# Shaping a nanobody against a Tuber protein

Our target was the NACHT-NTPase and P-loop NTPases N-terminal domain-containing protein from Tuber.

Target sequence: MPKQKPSSAKALYRAAASARFLAEDVRAALLICPQLPHVDEIIRGVDEIGGVLDGVLGGLRDGSEKEGLEREVVERCRRTLDAVVGVVDLFLEEEVEGY

Starting nanobody, numbered sequentially along the chain: EVQLVESGGGLVQTGDSLRLSCAASGSDVSKDIMAWFRQAPGKQRELVARVLSDGDTDYADFAKVRFTISRDTAKQTVYLQMSSLRPEDTAVYYCAVIRRGPPYWGQGTQVTVSS

Predicted starting complex, target first:
């Protein structure tokens, strides 16, 4: 079990906040790329991830959440957002850089 | 590095027109996807208009009639012409460019429409 230091709650909060900012940037990118297949469904998924991360951040501020469970949630959210970035990047290579 | 500088915002009256400019460096206005977003206090940033690499444009429903996005490749500048402004158009307007990864953003320009 890596990363079990006393500062792990602060590190988790920073990771959740970083993912939350990424969700907003990814949402903006999806809005710019309307021809991406299933873009409306993907935007809904990103918005759901944003809501989950808002809940994590609120719970960490209040001390009402268990860090271990929330760490897995944050990591899963981040992986999903990174995957969406990858899909957007592939689409942009076809549309912008000269397919 | 990509840098975007918005200008042209200000305080105007309902019914006025205003043209926003976005000077871009480190990107190619003729090839990159460029967009305008806006954000009113307490609200989520929302797309206003975009221009694709092939010149195709699209607009949010609220903007379709009253706003026009355009570009001047010689000046490396993207414009948002706004007409028939209303108080609900009050927001910070952001220029964005997307090439890879998350968008690059300018600092924003404030537009305030008084009734």

Every structure and binding outcome here came from computation, and none was measured.

## Step 1: S53R

We began in CDR2 with S53R, which was predicted to be tolerated. The serine had hydrogen-bonded to the backbone of target E95, while arginine rested against target V96. That looked like an even trade, and the starting design remained our baseline.

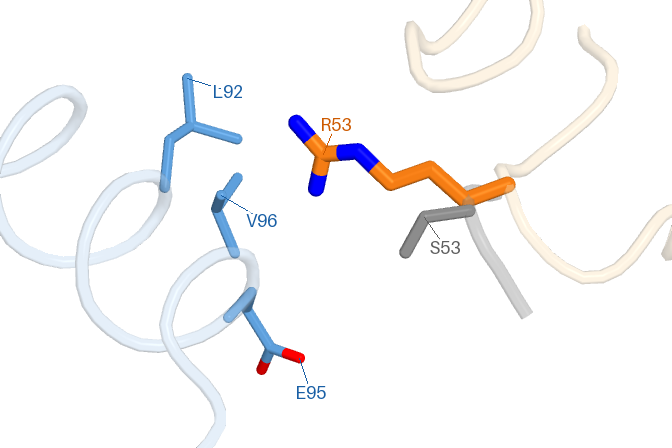
S53R near target L92, E95 and V96, with the old side chain gray, the new one orange and target residues blue. The close-ups each come from a single predicted structure, whose polar contacts are dashed; the text goes by what most predictions agree on, which may be fewer bonds.

## Step 2: P103N

Over in CDR3, P103N scored far below the baseline. Proline had lain against D25 and A29 on a target helix, and with asparagine the nanobody could not be placed reliably. Perhaps the loop needed the ring's rigidity, its nonpolar surface, or both.

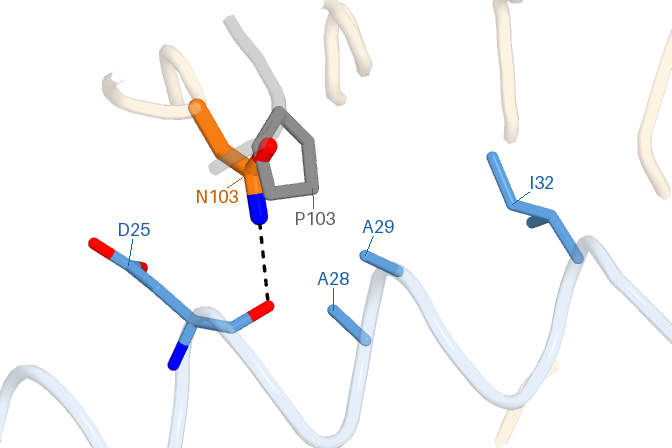
P103N beside target D25, A28, A29 and I32.

## Step 3: R100W

R100W, in the same loop, was predicted to be highly damaging. Arginine had only grazed target D89, L92 and E93, yet tryptophan left no dependable model of the complex. Those faint contacts did not explain so large a fall.

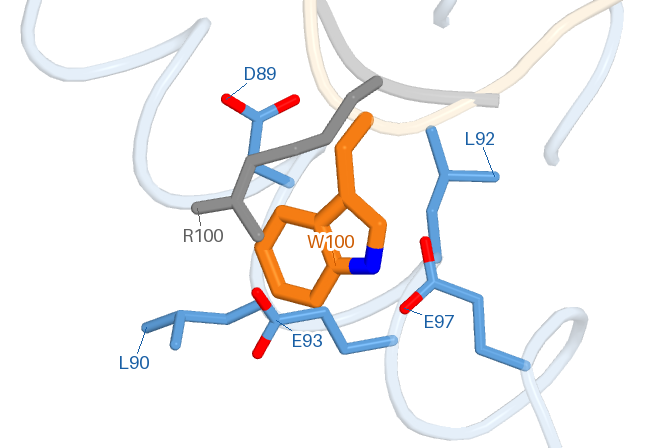
R100W laid onto the earlier design's pose, near target D89, L92 and E93.

## Step 4: R50G

Back in CDR2, R50G ranked far lower than the baseline. Arginine had hydrogen-bonded to the backbone of target I32 and pressed against I32 and P34. With glycine, the binding arrangement became uncertain, plausibly because no side chain remained to cover that nonpolar patch.

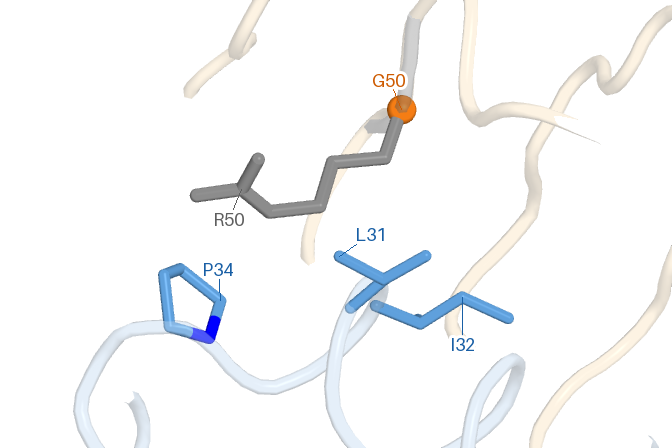
R50G superimposed on the earlier design's pose, with target L31, I32 and P34.

## Step 5: R99Y

The CDR3 change R99Y was computed to be strongly unfavorable. The arginine had merely brushed target L92, and the tyrosine variant had no convincing placement. The contacts offered no explanation, although an effect on loop shape was possible.

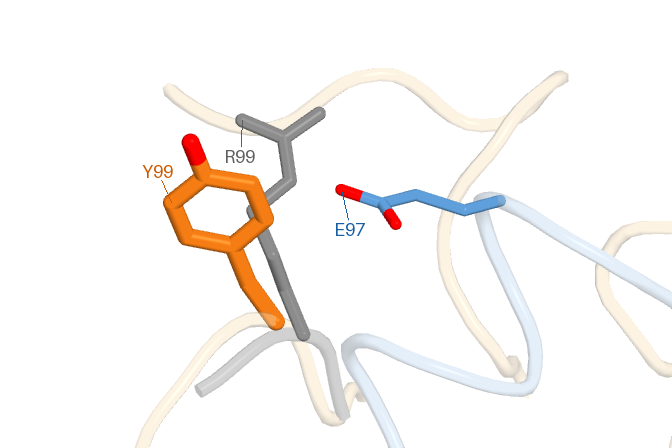
R99Y shown with target E97.

## Step 6: P103L

Returning to position 103, P103L was predicted to impair binding. Leucine met target A28 in place of D25 and A29, and the neighboring binder residue P102 lost its contact with D25. Its milder penalty compared with asparagine suggested that nonpolar character helped but could not replace proline's shape. The starting design was still our baseline.

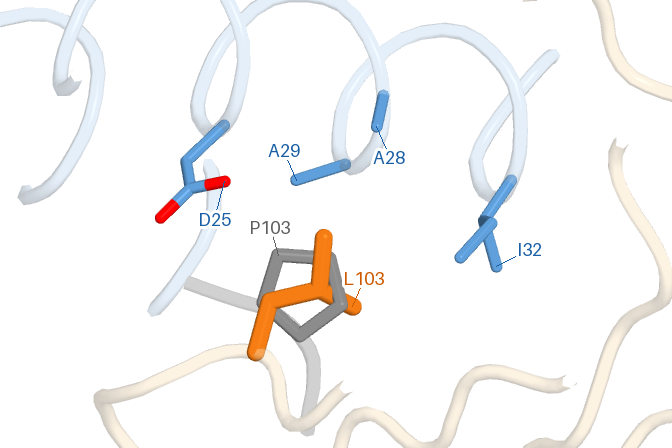
P103L alongside target D25, A28, A29 and I32.

## Step 7: I98L

I98L, also in CDR3, was predicted to improve binding and became the baseline. Both side chains nestled against target A29, I32 and L92, so the partners alone did not explain the gain. Leucine branches farther from the backbone than isoleucine, which may have suited this hydrophobic surface better.

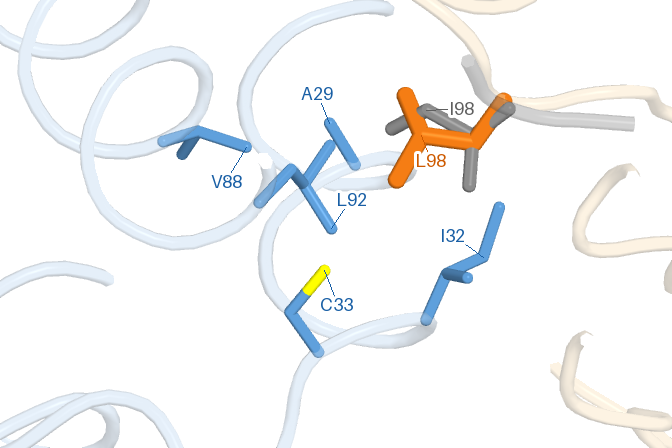
I98L among target A29, I32, C33, V88 and L92.

## Step 8: D58E

Next came D58E in CDR2, which scored below the new baseline and was dropped. Neither aspartate nor the longer glutamate kept a consistent contact with the target, so the reason stayed unclear.

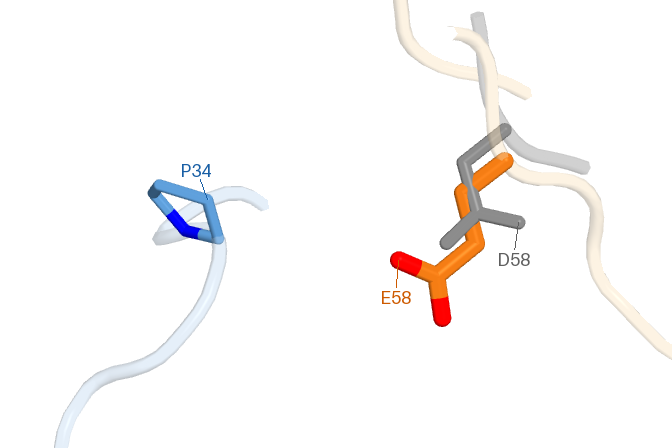
D58E shown with target P34.

## Step 9: P102L

P102L in CDR3 was predicted to be advantageous, and it joined I98L in the baseline. Proline had leaned on target D25, whereas leucine reached target V85. Binder Q44 also gained packing against target E24.

There were losses too: backbone hydrogen bonds from binder R45 to target R27 and from binder G101 to target D89 disappeared, as did the contact between binder P103 and target A29. The new hydrophobic contact may have outweighed them.

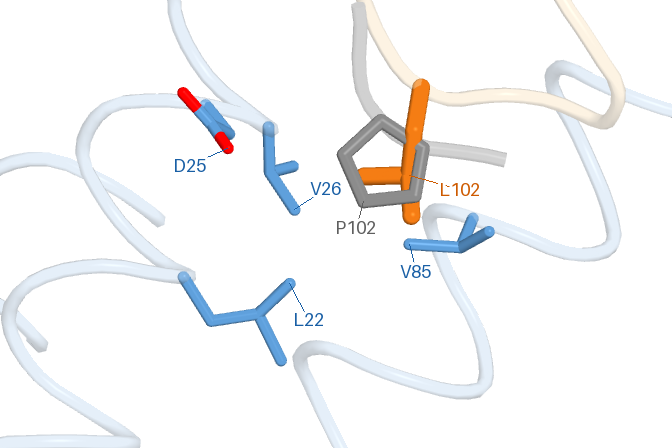
P102L with target L22, D25, V26 and V85.

## Step 10: K31M, R50H and L52I

This step combined K31M in CDR1 with R50H and L52I in CDR2, and it ranked far lower. Methionine lost the lysine's glancing contact with target V96. Histidine stayed against target I32 and P34 but lacked arginine's hydrogen bonds to the L31 and I32 backbone. Position 52 slipped away from target P34, and binder F37 from target L31.

Coverage of this helix end and loop seemed to have thinned, though no single change could be blamed. None was carried forward.

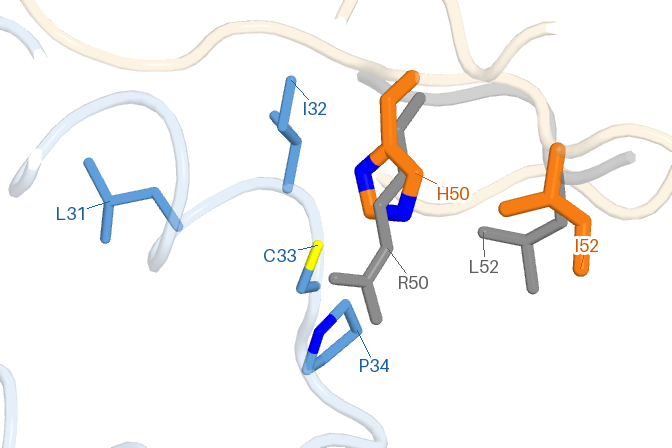
R50H and L52I near target L31, I32, C33 and P34.

## Step 11: I33L, S53Y and A96L

Together, I33L in CDR1, S53Y in CDR2 and A96L in CDR3 were computed to be unfavorable, so the baseline held. Position 33 exchanged target I32 and P34 for L92. Tyrosine settled against target F91 and E95, where serine had only skimmed E95, and position 96 remained in marginal contact with target I32.

Meanwhile, binder Q44 lost its packing with target E24 and its hydrogen bond to R27, and binder R50 lost its bond to the target I32 backbone. The new aromatic packing apparently did not make up the difference.

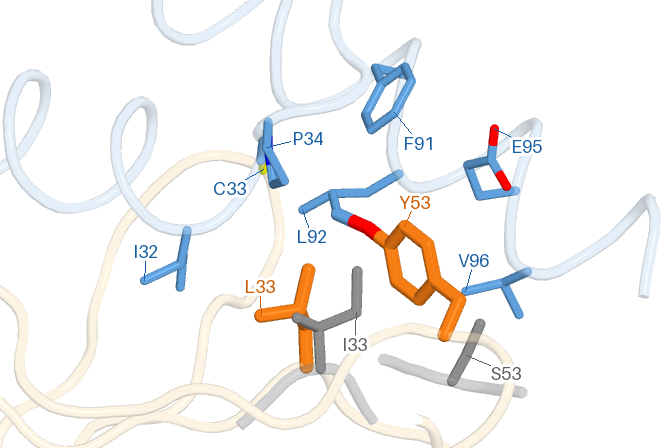
I33L and S53Y with target I32, P34, F91, L92 and E95.

## Step 12: I33R, R50I and L52F

I33R in CDR1, with R50I and L52F in CDR2, scored above the baseline, and all three were carried forward. Binder I33 had offered only nonpolar contact with target I32 and P34. Arginine lay against target I32 and L92, hydrogen-bonded to Q35 and the I32 backbone, and formed a salt bridge with E95.

Isoleucine at 50 gave up hydrogen bonds to the target backbone but still covered I32 and P34, while phenylalanine at 52 kept target P34 and added Q35. Elsewhere, binder L102 gained target L22, D25 and V26, and binder Q44 lost its hydrogen bond to target R27. Position 33 may have taken over the polar role of position 50, but the credit belonged to the set.

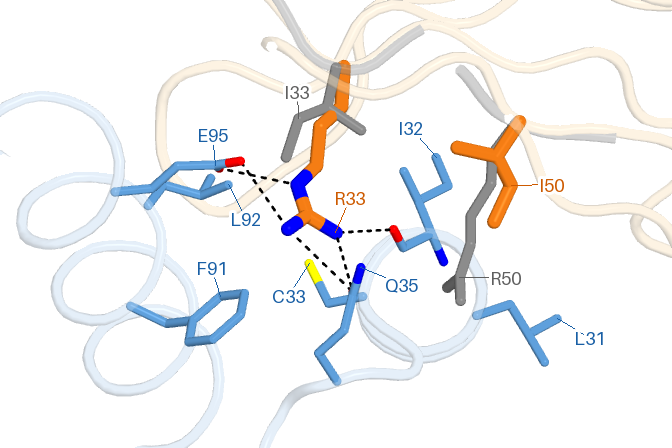
I33R and R50I among target L31, I32, Q35, L92 and E95.

## Step 13: P103D

On this baseline, P103D was predicted to impair binding severely. The CDR3 proline had still been resting on target D25, and aspartate left the complex without a reliable arrangement. Repulsion between the two acids may have added to the cost of losing the ring.

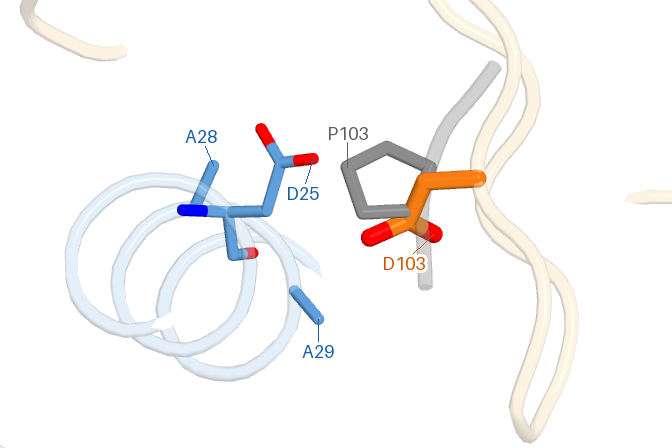
P103D laid onto the earlier design's pose, beside target D25, A28 and A29.

## Step 14: R100V

R100V ranked about level with the baseline and was not adopted. Like arginine, valine only brushed target D89 and L92. Binder G101 regained its backbone hydrogen bond to target D89, and binder P103 its contact with target A29, without a clear benefit.

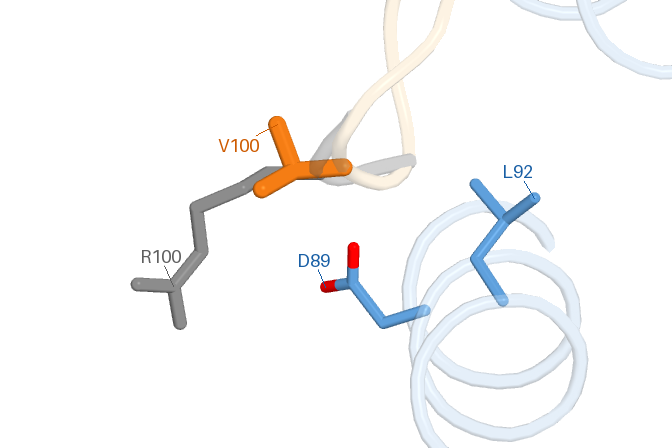
R100V near target D89 and L92.

## Step 15: R100F

At the same CDR3 position, R100F was predicted to be tolerated, leaving the baseline unchanged. Phenylalanine made the same faint contacts with target D89 and L92. Evidently the positive charge was dispensable here and an aromatic ring acceptable. Tryptophan's earlier penalty might have reflected its greater size or the different baseline.

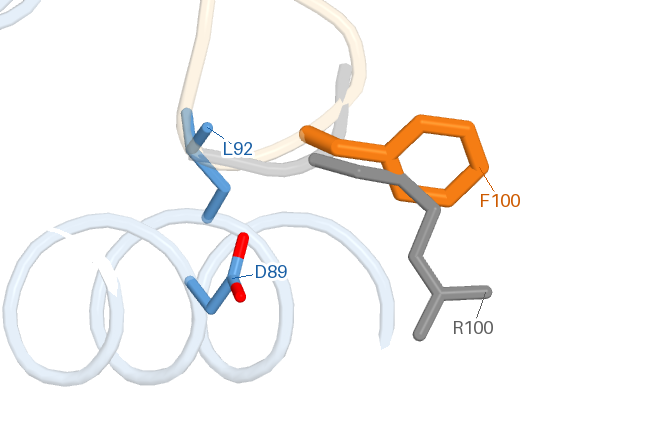
R100F beside target D89 and L92.

## Step 16: P103W

P103W scored far below the baseline and was set aside. Proline had sat against target D25, whereas the tryptophan variant could not be positioned with confidence. Bulk may have contributed, but polar, acidic, aliphatic and aromatic replacements had all ranked lower, pointing to a need for proline's geometry.

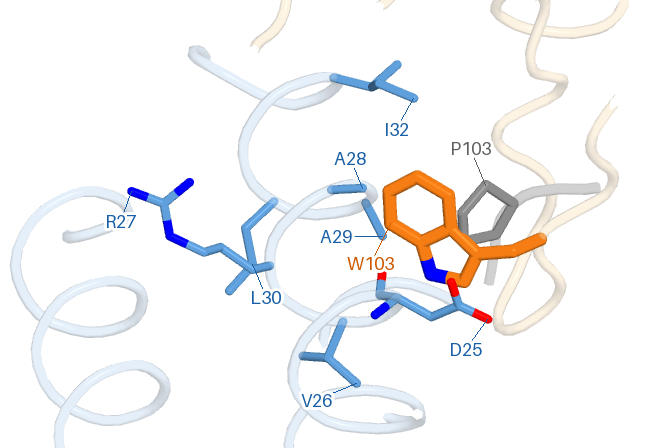
P103W superimposed on the earlier design's pose, near target D25, A28, A29 and I32.

## What the predictions favored

The best design came from step 12. It carried I33R, R50I, L52F, I98L and P102L, ranked far higher than the start, and had a confidently predicted interface.

Final sequence: EVQLVESGGGLVQTGDSLRLSCAASGSDVSKDRMAWFRQAPGKQRELVAIVFSDGDTDYADFAKVRFTISRDTAKQTVYLQMSSLRPEDTAVYYCAVLRRGLPYWGQGTQVTVSS

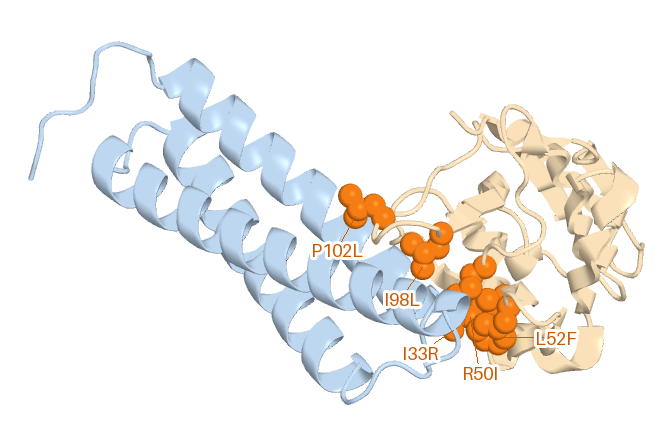
The whole final complex, with the target pale blue, the binder pale orange and side chains that differ from the start as orange spheres.

So what did this target want? The predictions favored nonpolar cover around target I32, supplied by binder A35, F37, I50 and L98, with leucine preferred to isoleucine at 98. They favored R33, I50 and F52 as a group: a long, positive side chain reaching target Q35 and E95, beside aliphatic and aromatic packing over P34.

In CDR3, they favored leucine at 102, facing target L22, V26 and V85, and proline at 103 against target D25. The framework completed the interface, with binder Q44 on target R27, binder L47 on target L31, and binder W105 covering target A28 while hydrogen-bonding to D25.

Binder positions 53 and 100 allowed some variation. The predictions argued against replacing P103, stripping position 50 to glycine, or introducing R99Y, R100W or D58E, three changes that proved costly even though the original residues made little or no contact with the target.